How does a small helical protein grip a surface where greasy side chains sit right beside charged ones? This site on an ABM domain-containing protein from bacteria mixes isoleucine, leucine and methionine with several acidic residues, so a minibinder has to cover hydrocarbon without leaving a buried charge unpaired.

Target sequence: MIRLRGHMICTTADECAAVLAHVAEHTRLSRAEPGCLSFEVTPTDDPMMFEVMETFRSRDDFNAHQTRTRASRWFEATRNVLRDFRVEDLRN

Starting binder: QAKPTPMERRRHKLVTRFLKRRLKETLADLAAAGGAKKPETFALEEYLEVILQKMADAKKAMQ

Computed backbone of the complex, before any changes:
Amino acid sequence: MIRLRGHMICTTADECAAVLAHVAEHTRLSRAEPGCLSFEVTPTDDPMMFEVMETFRSRDDFNAHQTRTRASRWFEATRNVLRDFRVEDLRN
Amino acid sequence: QAKPTPMERRRHKLVTRFLKRRLKETLADLAAAGGAKKPETFALEEYLEVILQKMADAKKAMQ
């Protein structure tokens, strides 16, 4: 099982607006992917920061998600948002 | 002149620390690529420019 967690950190109001405008569709598409076990982008007490938590059944499922994401309207709109993420392989 | 809030100061510290770390990592990855003319090298160069611009913007915002 692969877990990605961390924060998206906006540095301008335009970046925050882009996240808010595109996150719902990106979440829907991600949750529909084979091997996506969980996918959340949630607000924090800082309106410019979003908590991200994602889990995938396998490394291959995670890699497929990353490939789709990099080609998506979500990534195009939020390309410059800082992504402070950790990726962990959860053996068990 | 509006002073930064505690939340803005905390975010600035996180952004600055993150950007410095990513700058170091990105430069190391570029050095490891050895100047290769490949899509991944061009992506790293583009990302480096974004990092540098955001560092400049963050510095200005807290002056």
């Amino acid at each position: 099982m692969i877990r990605l967690r961390g924060h998206m950190i906006c540095t301008t109001a335009d970046e925050c607006a882009a996240v808010l405008a595109h996150v719902a569709e990106h979440t829907r598409l991600s949750r529909a992917e084979p091997g996506c076990l969980s996918f959340e982008v949630t607000p924090t007490d800082d309106p410019m920061m979003f908590e991200v938590m994602e889990t995938f059944r396998s490394r291959d499922d995670f890699n497929a998600h990353q490939t789709r994401t990099r080609a998506s309207r979500w990534f195009e709109a939020t390309r410059n948002v800082l992504r402070d993420f950790r990726v962990e392989d959860l053996r068990n | 002149q509006a002073k930064p809030t505690p939340m803005e100061r905390r975010r600035h510290k996180l952004v600055t620390r993150f950007l410095k770390r990513r700058l170091k990592e990105t430069l190391a990855d570029l050095a490891a690529a050895g100047g290769a003319k490949k899509p991944e090298t061009f992506a790293l160069e583009e990302y480096l420019e974004v990092i540098l611009q955001k560092m400049a913007d963050a510095k200005k915002a807290m002056q």

All structures here are predicted, and every verdict on binding is computed from them rather than measured. Each edit is made in the binder, on the best design so far.

Q: Were the binder to carry F18→V, how would it fare against the starting design?

A: Likely better, and the edit is kept. On the first helix, F18 rests against target L82, R83 and D84. Valine keeps L82 and D84, while binder L14 gains contact with target I9 and binder R22 hydrogen-bonds to the target's R83 backbone. The smaller side chain may let the helix settle closer.

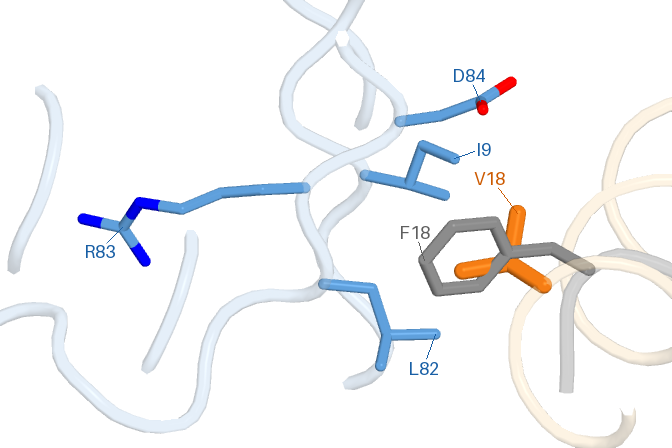
F18→V beside target I9, L82, R83 and D84, with the old side chain gray, the new one orange and target residues blue. Only one of the repeated predictions is pictured each time, with dashes for its possible hydrogen bonds; some don't hold up in repeat predictions, and the text doesn't count them.

Q: How does M7→A with T16→R compare with the best design so far?

A: It is predicted to fall far short. Methionine lies against target loop residues D45 and D46, whereas alanine only grazes D46. Position 16 makes no lasting contact either way, so the lost packing is the likelier cause.

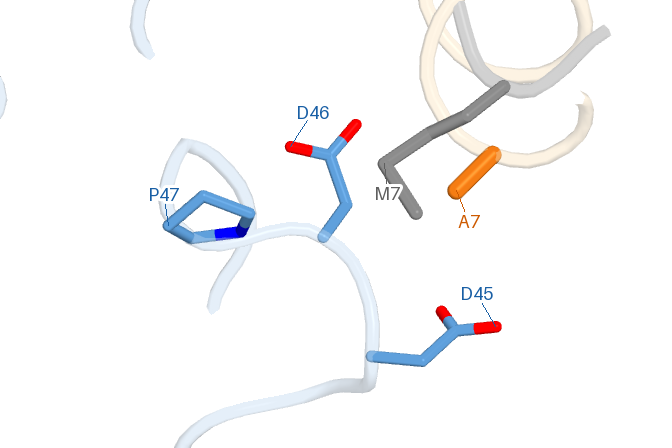
M7→A beside target D45, D46 and P47.

Q: Does L14→F enhance affinity?

A: No, predicted affinity is diminished. Phenylalanine meets target I9 and M49 just as leucine does, but binder R11 loses its contact with I9. The ring may crowd its neighbor.

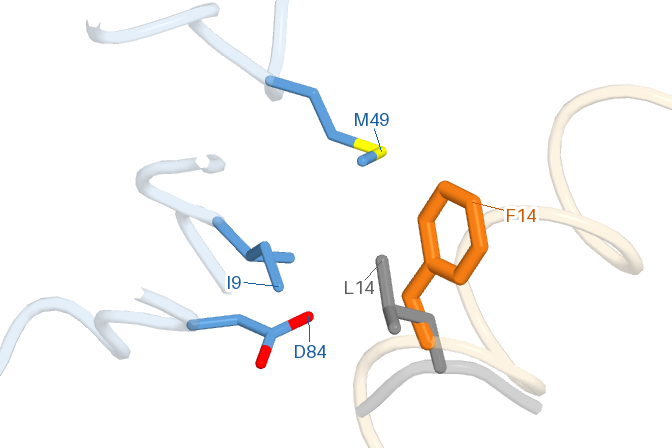
L14→F beside target I9, M49 and D84.

Q: Does L14→T leave binding unchanged?

A: Yes, modelled binding is about the same, and leucine stays. Threonine keeps target I9 but gives up M49, suggesting that this second contact is dispensable.

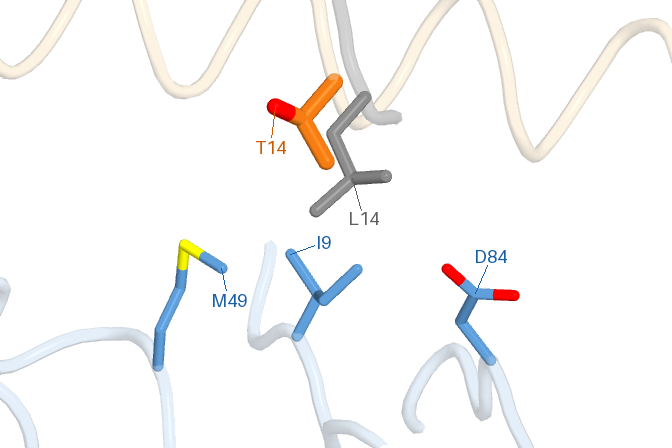
L14→T beside target I9, M49 and D84.

Q: How would the binder fare with V15→Q?

A: Likely worse. Valine sits against target T11 and L82, while glutamine leaves both for I9. A compact, nonpolar side chain seems to suit this spot better than a long, polar one.

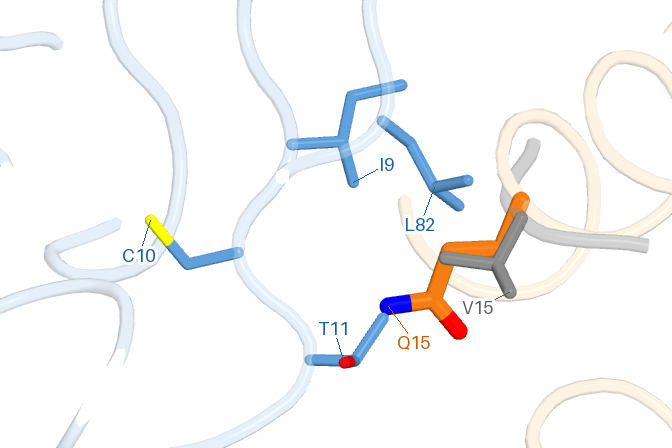
V15→Q beside target I9, C10, T11 and L82.

Q: How does the variant with R11→G and L14→F compare?

A: It is computed to fall far short. R11 normally stretches across target I9, M48 and M49 and forms a salt bridge with D46. Glycine has no side chain to do this, and L14→F already hurts alone. The variant cannot be placed reliably, so its contacts are unknown.

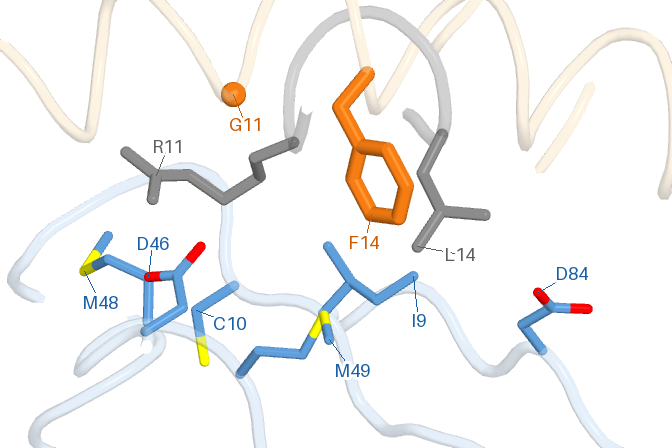
R11→G and L14→F beside target I9, D46, M48 and M49.

Q: Does M7→I with L14→I enhance affinity?

A: Yes, predicted affinity is enhanced, and both edits carry forward. I7 keeps target D46 but drops D45, and I14 keeps target M49 but drops I9 in this model. Those losses do not explain the gain, and neither edit can take sole credit.

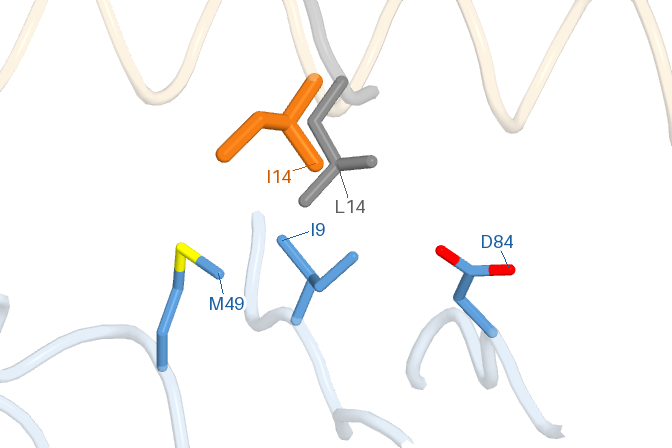
L14→I beside target I9, M49 and D84.

Q: Does L19→I with K54→S leave binding unchanged?

A: No, predicted binding drops sharply, with no trustworthy bound arrangement. Beforehand, both residues touch target L82. From the second helix, K54 also pairs with target E15 and hydrogen-bonds to T11 and the N80 backbone. Serine is uncharged and probably too short for that network, though L19→I may contribute.

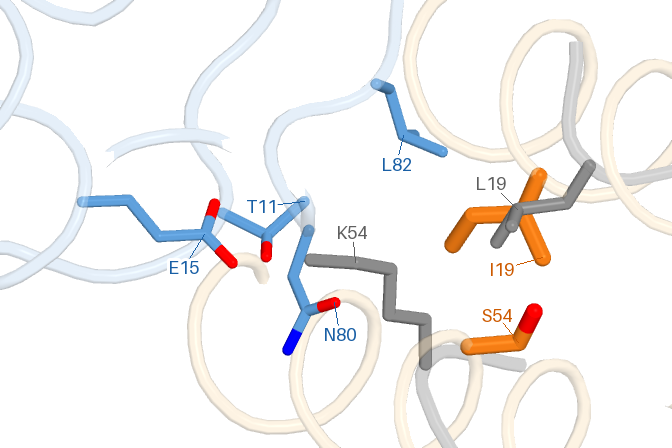
K54→S and L19→I, laid onto the earlier design's pose, beside target T11, E15, N80 and L82.

Q: Were the binder to carry I7→A, how would it fare?

A: Likely far worse. Packing against target D46 dwindles to a brush, and binder R22 loses its hydrogen bond to the target's R83 backbone. This lone edit suggests that position 7 needs some bulk to reach the loop.

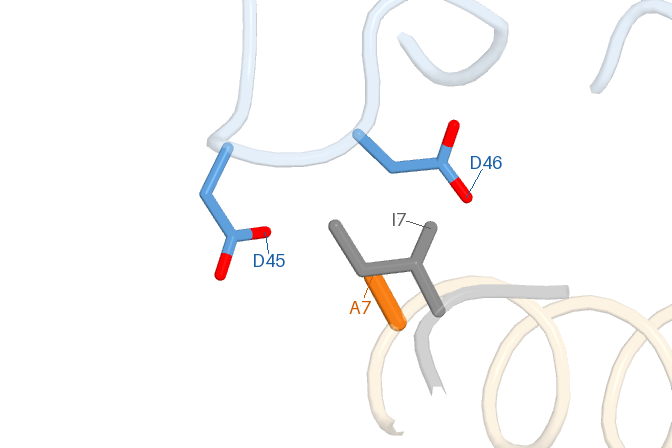
I7→A beside target D45 and D46.

Q: How does R11→N compare with the best design so far?

A: It is predicted to fall far short. Asparagine scarcely reaches target D46, losing the salt bridge along with the packing on I9, M48 and M49. Arginine probably suits this mixed patch because it offers both a hydrocarbon stem and a positive tip.

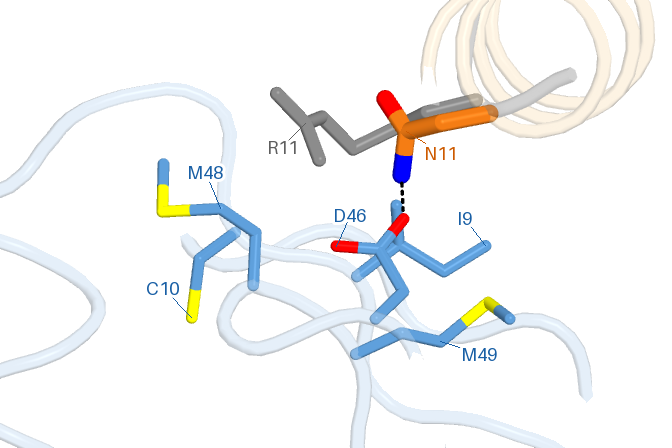
R11→N beside target I9, D46, M48 and M49.

Q: Does R10→Y enhance affinity?

A: No, computed affinity is diminished. R10 forms a salt bridge with target D45, while neutral tyrosine finds no stable partner. The acidic loop appears to favor a positive charge here too.

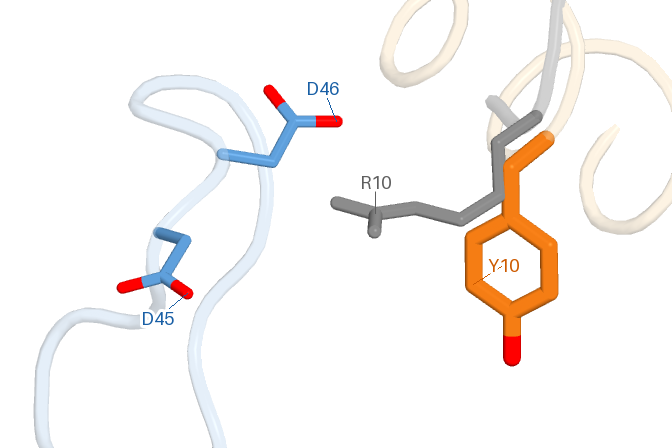
R10→Y beside target D45 and D46.

Q: Does Q1→N leave binding unchanged?

A: Yes, predicted binding is essentially unchanged, and glutamine stays. Neither residue engages the target consistently from this loop at the start of the binder.

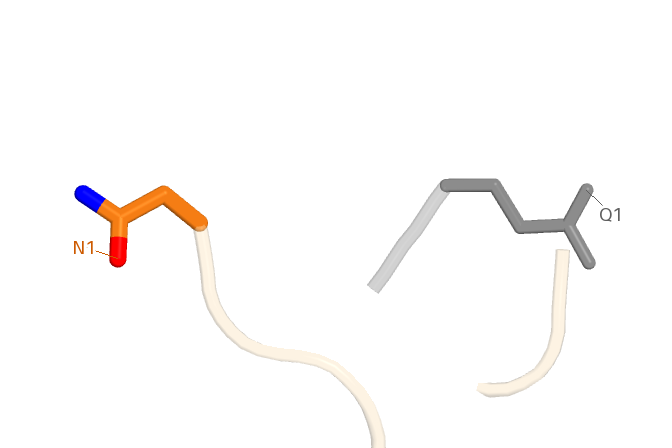
Q1→N, with the old binder laid onto the new pose and no target residue near enough to draw.

Q: How would the binder fare with I7→M and T16→E?

A: Likely worse. Methionine touches target D45 as well as D46, and position 16 still has no regular partner. The contacts do not account for the decline, and either edit could be responsible.

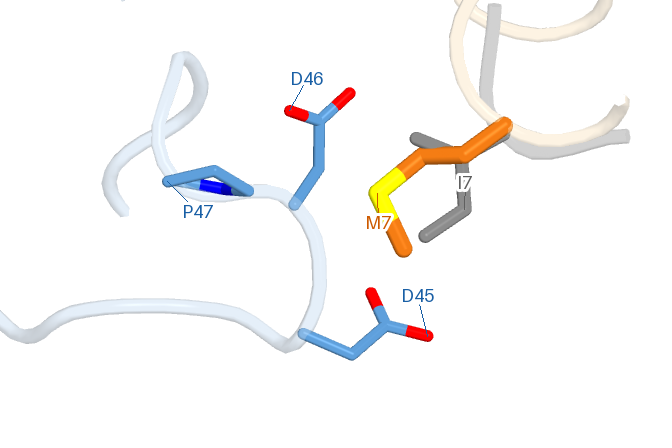
I7→M beside target D45, D46 and P47.

Q: How does the variant with R10→G and K54→E compare?

A: It is predicted to fall far short, and its placement is uncertain. The edits remove the positive partners of target D45 and E15. Glutamate may also repel E15, and glycine may loosen the first helix, but these effects cannot be separated.

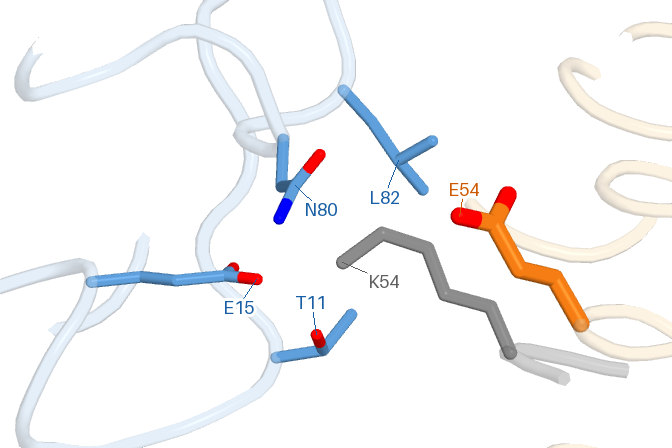
K54→E beside target T11, E15, N80 and L82.

Q: Does R22→Q with K54→L enhance affinity?

A: No, modelled affinity is diminished. Q22 preserves the hydrogen bond to the target's R83 backbone. L54 still touches target L82 but loses the polar links to T11, E15 and N80, and binder V50 slips off N80 too. That points toward position 54 without proving it.

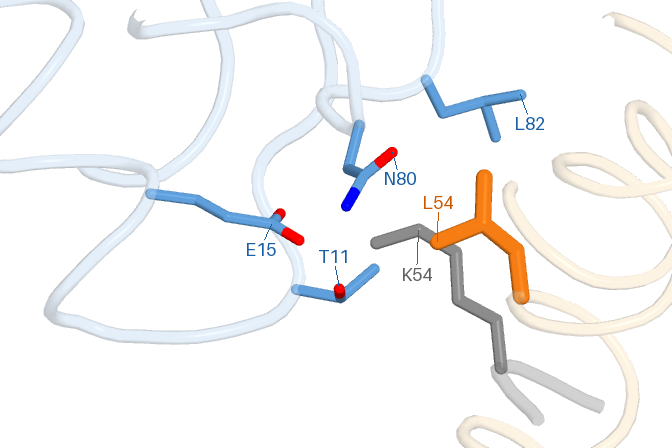
K54→L beside target T11, E15, N80 and L82.

Q: Does R22→D leave binding unchanged?

A: No, predicted binding goes up, and the edit is kept. Aspartate only skims target L82 and gives up the hydrogen bond to the R83 backbone, but binder R21 takes that bond over. The neighbor may be better placed to make it.

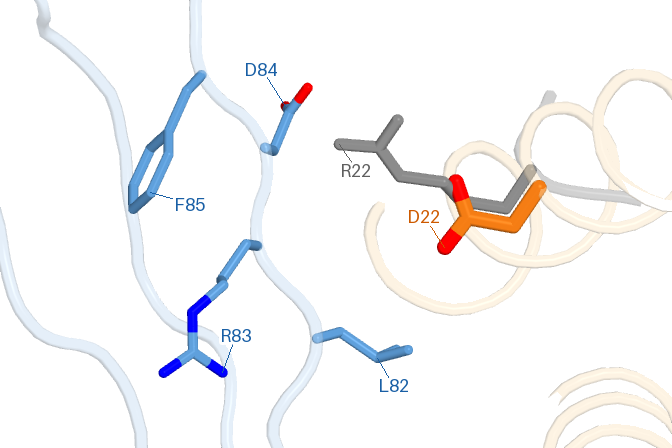
R22→D beside target L82, R83, D84 and F85.

Q: Were the binder to carry I7→N and V18→W, how would it fare?

A: Likely far worse, with no dependable model of the complex. Asparagine replaces the nonpolar group resting on target D46, and tryptophan puts a large ring where valine fits against target L82 and D84. Crowding would agree with phenylalanine's poorer showing there, but either edit could do the harm.

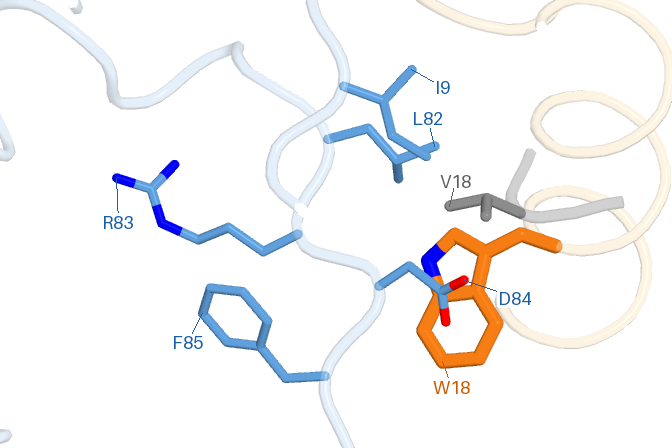
V18→W beside target I9, L82, R83, D84 and F85.

Q: How does V50→H compare with the best design so far?

A: It is computed to fall short. Histidine touches target N80 as valine does, but binder K54 loses its hydrogen bond to that residue's backbone. The larger ring may disturb the lysine's network.

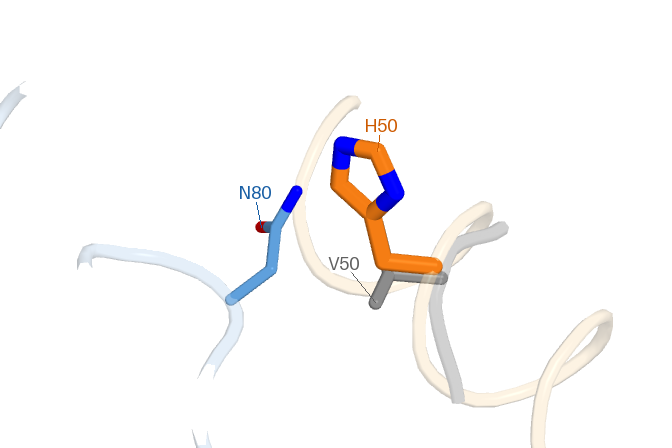
V50→H beside target N80.

The best design overall carries M7→I, L14→I, F18→V and R22→D. It is predicted to bind far better than the start, with a confidently modelled interface.

Final binder: QAKPTPIERRRHKIVTRVLKRDLKETLADLAAAGGAKKPETFALEEYLEVILQKMADAKKAMQ

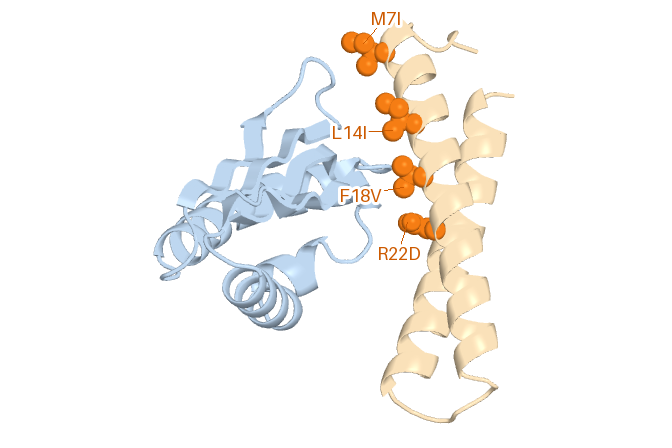
The whole final complex, with the target pale blue, the binder pale orange and side chains that differ from the start as orange spheres.

Against this target, the predictions favor long, positive side chains facing the acidic residues. Binder R10 pairs with target D45, and binder R11 pairs with target D46 while covering I9, M48 and M49. Binder K54 ties together target T11, E15 and N80. In the final model, binder R17 and R21 also form salt bridges with target D84, though neither is edited directly, and aspartate is favored over arginine at binder position 22.

Between the charges, the predictions favor modest nonpolar residues on the binder: isoleucine at 7 and 14, valine at 15 and 18 against target L82, which binder L19 also touches, and valine at 50 against target N80. Position 14 also appears to tolerate threonine. They disfavor alanine at 7, glutamine at 15, bulky rings at 14, 18 or 50, and variants that strip the positive charge from 10, 11 or 54.